User: The target is a YbaK/aminoacyl-tRNA synthetase-associated domain-containing protein from Archaea.

Target sequence: MGLEEVIESLGGEMINVGKPVKTVAQAVKATGVSPRQIIKSLVLISEKGPILAIVDGESKVSLEKIKQHFGEVRLATPEEVKEITGFEVGGVPPVGINIKTIVDPKVLENEFVIGGGGRIDKLCKLSPKKIVEYQKAEIIEIRE

Starting nanobody, numbered sequentially: EVQLVESGGGLVQAGGSLRLSCVASGITVRTNALAWYRQPPGNERDWVATIFLSYIFYADSVKGRFTVSRDNAKNTLYLQMNSLEPEDTATYYCWDFNSNIWGQGTLVTVSS

In silico complex, binder last:
Amino acid sequence: MGLEEVIESLGGEMINVGKPVKTVAQAVKATGVSPRQIIKSLVLISEKGPILAIVDGESKVSLEKIKQHFGEVRLATPEEVKEITGFEVGGVPPVGINIKTIVDPKVLENEFVIGGGGRIDKLCKLSPKKIVEYQKAEIIEIRE
Amino acid sequence: EVQLVESGGGLVQAGGSLRLSCVASGITVRTNALAWYRQPPGNERDWVATIFLSYIFYADSVKGRFTVSRDNAKNTLYLQMNSLEPEDTATYYCWDFNSNIWGQGTLVTVSS
């Protein structure tokens, strides 16, 4: 359904920044939270299908670790992100995308996280436990 | 609830052709990442092919001989198998990546 409605149903909040927020640093500046509370929602293409990979803002995703679970894998291009998710790169939310979802355990160390809000000028605030529950995500160590 | 039901297996001579079907419910073949796997007798399941949206991937062992397609109106995934070899003998399974749900499989036997 609508992304904002999903976020609110999970006890979360949509944050309208009013200007582009494409990087972890920009999200930190806009919200004042720690970089570890920012999450990145990355779209990957694997031999088995598309994957939504969620890591904290301090970490880099390890394609090698993901390969061990899902075979050959690469980052989706911006065009592929739009086709697969309906969202633009930089705005991909951690919920509301019906594809295989994996979450790094470091994300769950936070009481709340800040992720993409569906547009490059929006963020969402959510409990990471609610993200895992809603997406039926697997918790897999995928950070470098 | 996701359900996948394969059919179309049987006995075929080497060099022959066969088309397998996988009827899906609880998901849509139009957008979901779906795959074919096969399990040769006494062996592990091997990946055969994946399809999602406009993307199609094949295992090297079947490239040029097998073709994946789908019929969105019937919510059905197909595997067209040509130039069959005895090594293609296996139980073939349909699989939904997102839900990790498997079909019950359909047996293909390729005689020499």

Expert: All structures and binding effects discussed here are computed, not measured.

User: The first step is T50M in the binder's CDR2. T50 hydrogen-bonds to the backbone of target E47 and lies against E47 and K48. What happens?

Expert: The modelled interface deteriorates sharply, leaving no reliable pose. Methionine lacks the hydroxyl for that bond and is probably too long for the space. The start remains the working design.

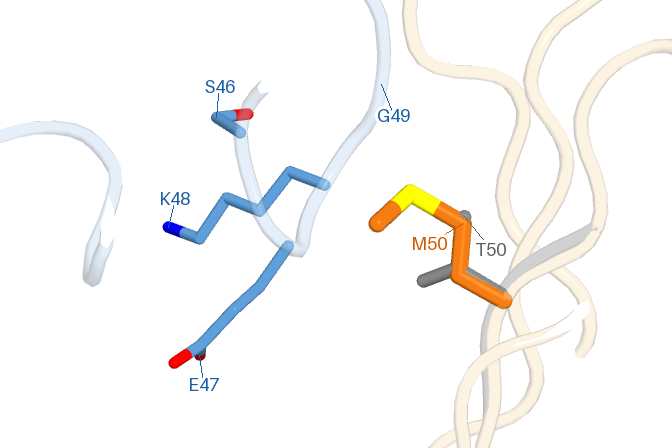
T50M overlaid on the earlier pose near target E47 and K48, with the old side chain gray, the new one orange and the target blue. Only one of the repeated predictions is pictured each time, with dashes for its possible hydrogen bonds; the text goes by what most predictions agree on, which may be fewer bonds.

User: What about A33L, F97Y and N98V together? In CDR1, A33 grazes target K48, G49 and P50. In CDR3, F97 nestles among target K48, G49, I51, F70 and K100, its backbone bonding to K100. Binder N98 hydrogen-bonds to target N98 and K100 and touches I99.

Expert: This is predicted to impair binding severely and is dropped. No pose is trustworthy. Crowding at 33 or 97 could be responsible, as could valine's inability to form side-chain hydrogen bonds.

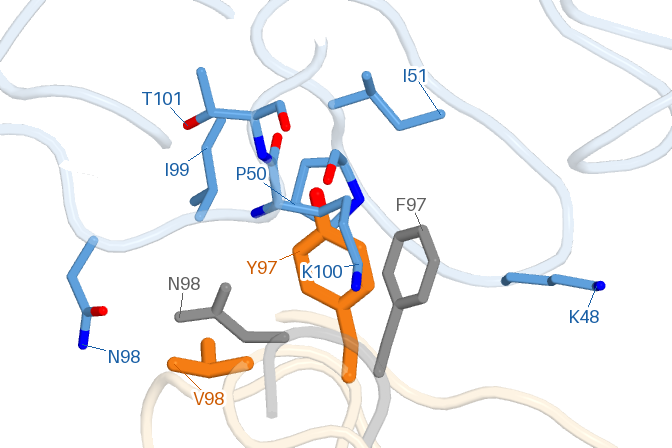
F97Y and N98V overlaid on the earlier pose near target I51, N98 and K100.

User: And T50E with F97W, changing the binder's contacts with target E47 and the patch around I51?

Expert: The pair falls far behind in the prediction, with no dependable placement. Glutamate may be repelled by target E47, and tryptophan may be too bulky, but their effects can't be separated.

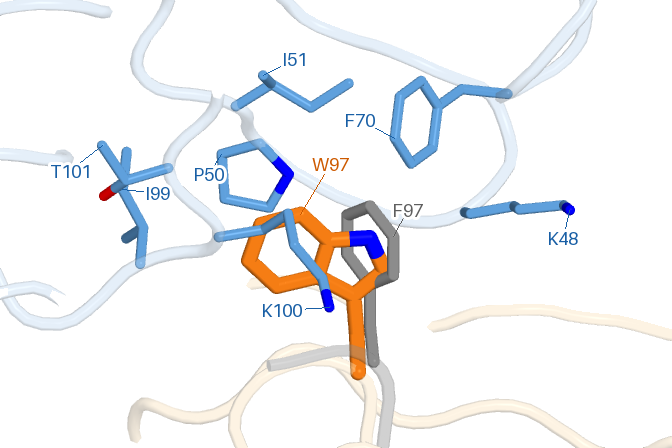
F97W overlaid on the earlier pose near target I51, F70 and K100.

User: How do Y55L and F57M fare in CDR2? Y55 rests on target E80 and hydrogen-bonds to E80 and E83, while F57 skims I45, S46 and E47.

Expert: They are expected to hurt, so neither stays. L55 still touches target E80 without the hydrogen bonds, and M57 meets I45 and E47. Binder F52 gains target I84 and binder S54 bonds to E83, but binder W47 and T50 lose their packing on the target's E47–K48 loop. That loss may outweigh the gains.

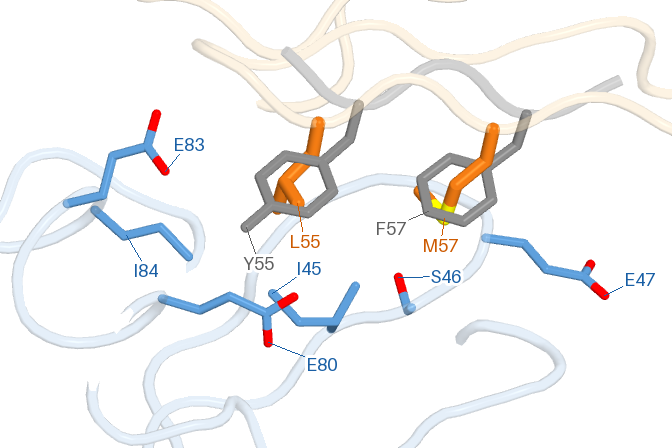
Y55L and F57M beside target I45, E47, E80 and E83.

User: What if T50D alone replaces the threonine that bonds to target E47's backbone?

Expert: It is computed to be strongly unfavorable, and the binder has no convincing pose. Aspartate is close to threonine in size, but it probably can't donate that bond, and it brings negative charge toward target E47.

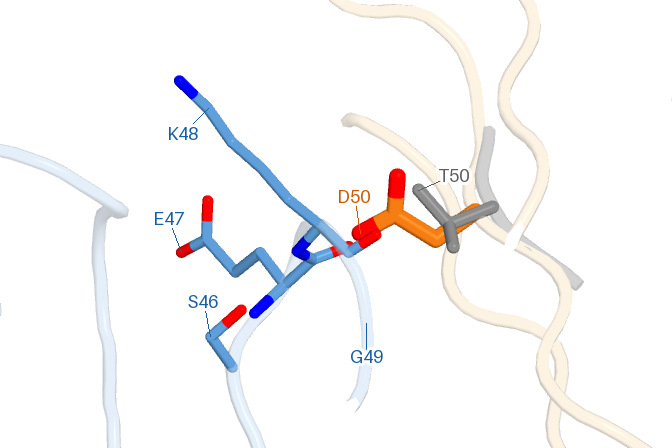
T50D overlaid on the earlier pose near target E47 and K48.

User: Binder S54, in CDR2, only brushes target E83. What does S54D do?

Expert: It comes out behind in the prediction. The new carboxylate sits close to E83 on the target's helix, so repulsion is the likely cause.

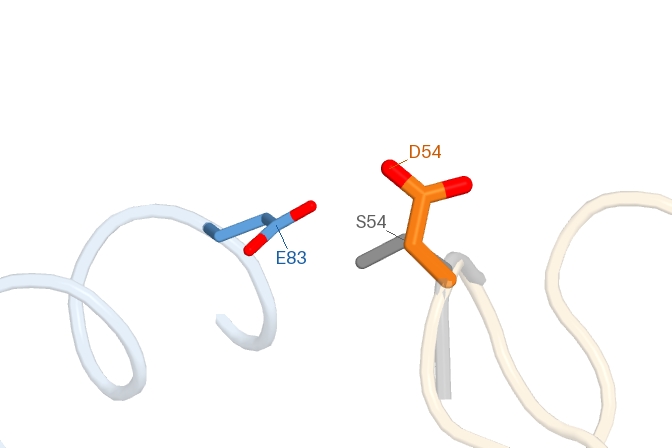
S54D beside target E83.

User: Suppose T50E, at the contact with target E47, is paired with F97Y, at the contact with I51 and F70?

Expert: The modelled interface deteriorates badly, and the pose is uncertain. Given T50D, an acid at 50 could suffice to explain it, so tyrosine's effect is unknown. The working design is still the start.

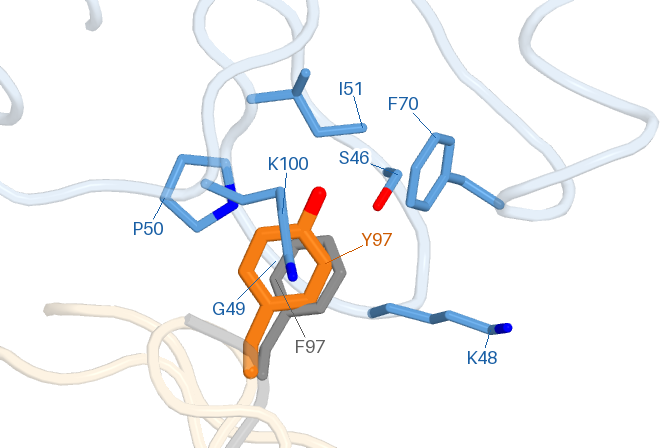
F97Y overlaid on the earlier pose near target I51, F70 and K100.

User: And S54R, replacing that light touch on target E83?

Expert: This swap is predicted to improve binding and enters the working design. R54 lies against target E83 and forms a salt bridge with it. Together with the aspartate result, that suggests charge matters here.

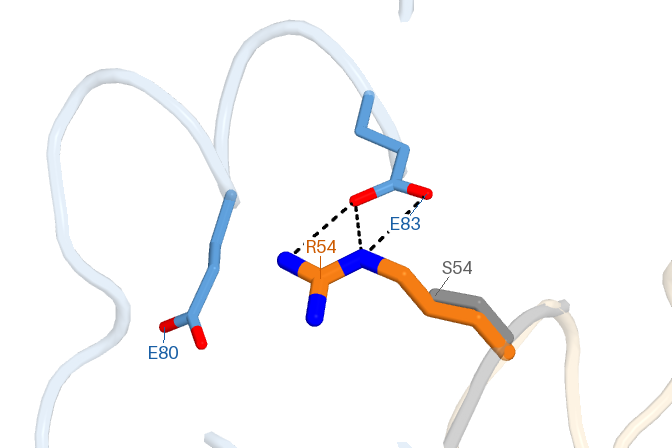
S54R beside target E80 and E83.

User: From there, what about F52V with R54K? F52, in CDR2, covers target I45, G49 and P50, and R54 pairs with E83.

Expert: The combination is expected to hurt greatly and is discarded. No credible pose emerges. Lysine keeps the charge, so I suspect the loss of F52's broad ring, though neither swap is tested alone.

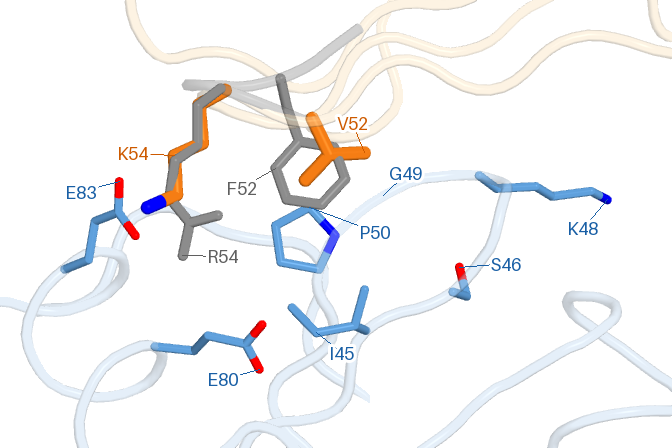
F52V and R54K overlaid on the earlier pose near target I45, P50 and E83.

User: Then take F52M with L53N. F52 has those same contacts, and binder L53 leans on target E83 and I84.

Expert: The prediction puts this far behind, without a reliable pose, so the working design stands. Losing the ring may again be costly, but the polar asparagine could contribute.

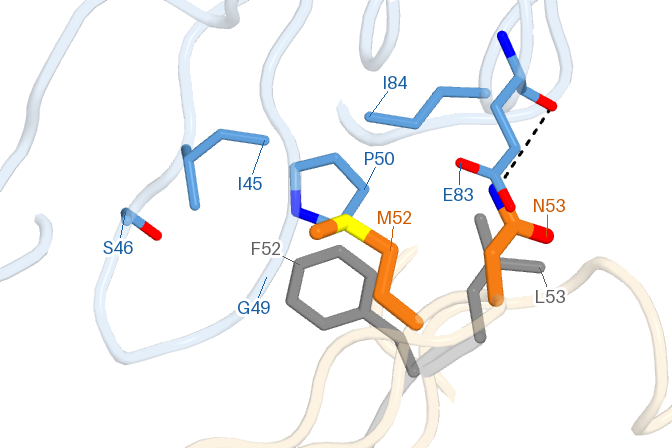
F52M and L53N beside target I45, P50, E83 and I84.

User: How about Y55F and N98K? Binder Y55 hydrogen-bonds to target E80 and E83, and binder N98 contacts target N98, I99 and K100.

Expert: The modelled interface improves, and both swaps are carried forward. F55 rests on target E80 and I84, while K98 bonds to target N98 and lies along N98 and I99. The hydrogen bonds at 55 disappear, as do those from binder 97 and 98 to target K100. Added packing may compensate, though neither swap can take sole credit.

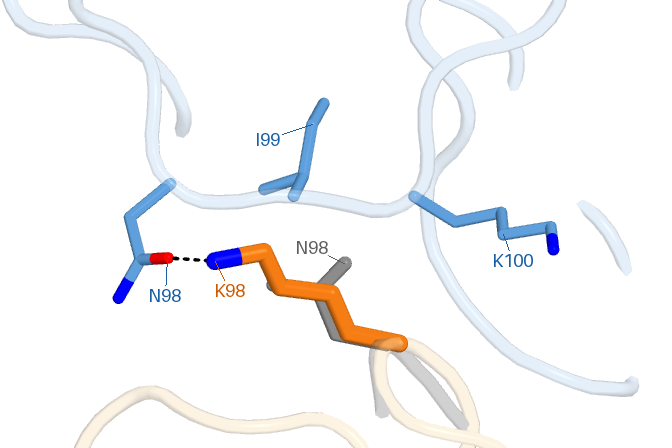
N98K beside target N98, I99 and K100.

User: What of R54G with K98E? Binder R54 now forms salt bridges to target E80 and E83, and K98 contacts target N98 and I99.

Expert: These are computed to be highly unfavorable and are left out. The pose becomes unreliable. Glycine cannot make the salt bridges, and glutamate reverses the charge at 98, so either may be responsible.

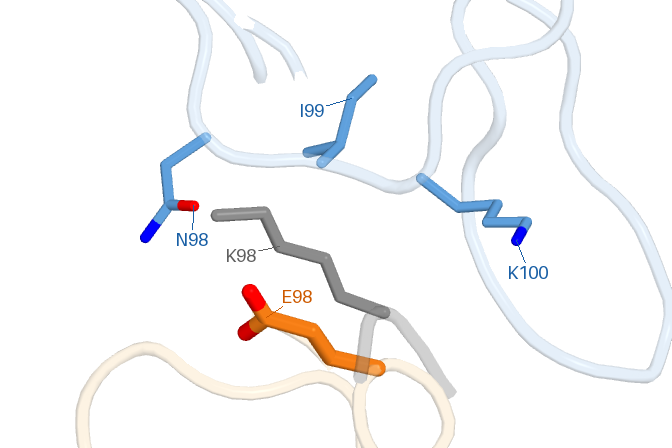
K98E beside target N98, I99 and K100.

User: What happens with N32Y, T50S and L53R? N32, in CDR1, hardly reaches target N98. T50 holds the target's E47–K48 loop, and L53 touches E83 and I84.

Expert: The trio comes out ahead in the prediction and joins the working design. Y32 hydrogen-bonds to target N98. S50 keeps the bond to target E47's backbone and the contact with K48, which framework W47 now also meets. R53 only grazes target E83 and I84. The new bond and the small hydroxyl side chain may both help, but no swap is isolated.

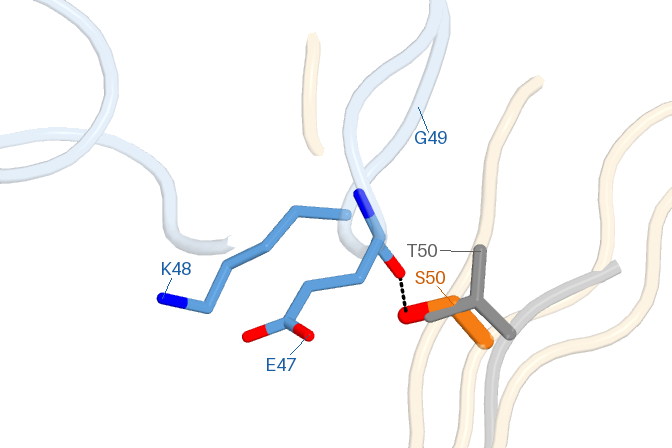
T50S beside target E47, K48 and G49.

User: And T28S, Y32N and S50T? T28, in CDR1, has no lasting target contact, Y32 bonds to target N98, and S50 bonds to E47's backbone.

Expert: This step is predicted to impair binding and isn't kept. Neither S28 nor N32 holds a contact. T50 regains packing on target E47, but binder W47 loses K48. Since R53 is still present, the previous gain probably owes something to Y32, S50 or both.

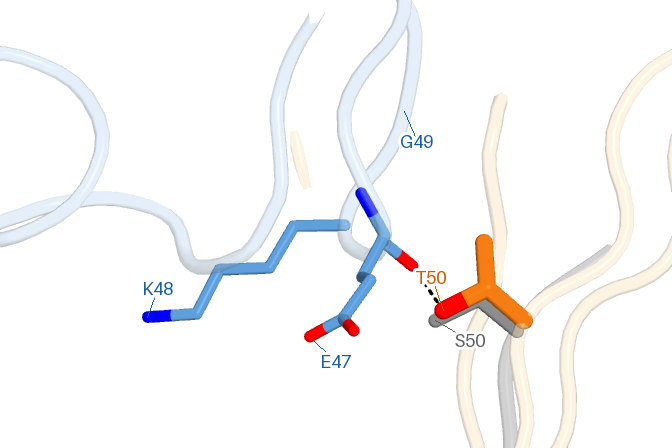
S50T beside target E47, K48 and G49.

User: What about S50D with F97I? Binder S50 contacts target E47 and K48, and F97 touches K48, G49, I51, F70 and K100.

Expert: The modelled interface deteriorates drastically, with no dependable pose. Aspartate at 50 is already costly alone, which obscures any effect of isoleucine.

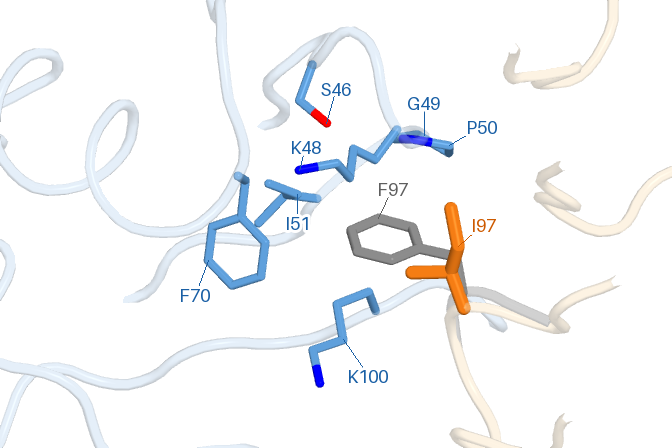
F97I overlaid on the earlier pose near target I51, F70 and K100.

User: Which design is best overall?

Expert: The working design with N32Y, T50S, L53R, S54R, Y55F and N98K. It comes out far ahead of the start in the prediction, with a confidently modelled interface.

Final sequence: EVQLVESGGGLVQAGGSLRLSCVASGITVRTYALAWYRQPPGNERDWVASIFRRFIFYADSVKGRFTVSRDNAKNTLYLQMNSLEPEDTATYYCWDFKSNIWGQGTLVTVSS

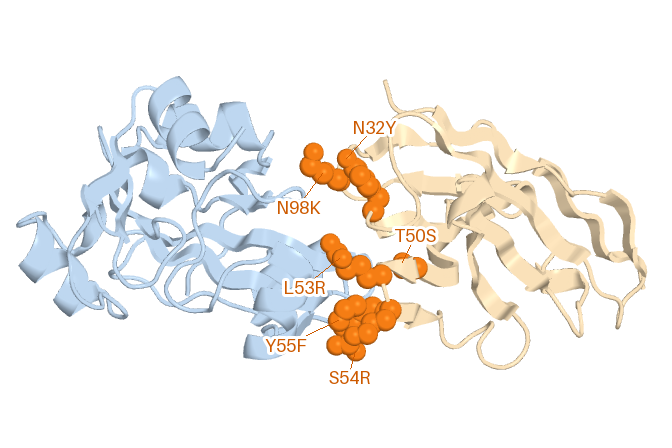
The final complex, with the target pale blue, the binder pale orange and the side chains changed from the start as orange spheres.

User: So what does this target want from a binder?

Expert: The predictions favor a small hydroxyl side chain at binder 50, bonding to target E47's backbone, with binder W47, F57 and W95 gathered around that loop. They also favor arginine at 54, facing the acidic helix at target E83.

The best design keeps phenylalanine at 52, on target P50, and at 97, against I51 and F70. Every replacement there fares badly, though always alongside other swaps. Binder F55 on target I45 and E80, and binder Y32 and K98 at target N98, are likewise supported only in combination.

The clearest things to avoid, by these predictions, are methionine or an acid at binder 50 and aspartate at 54.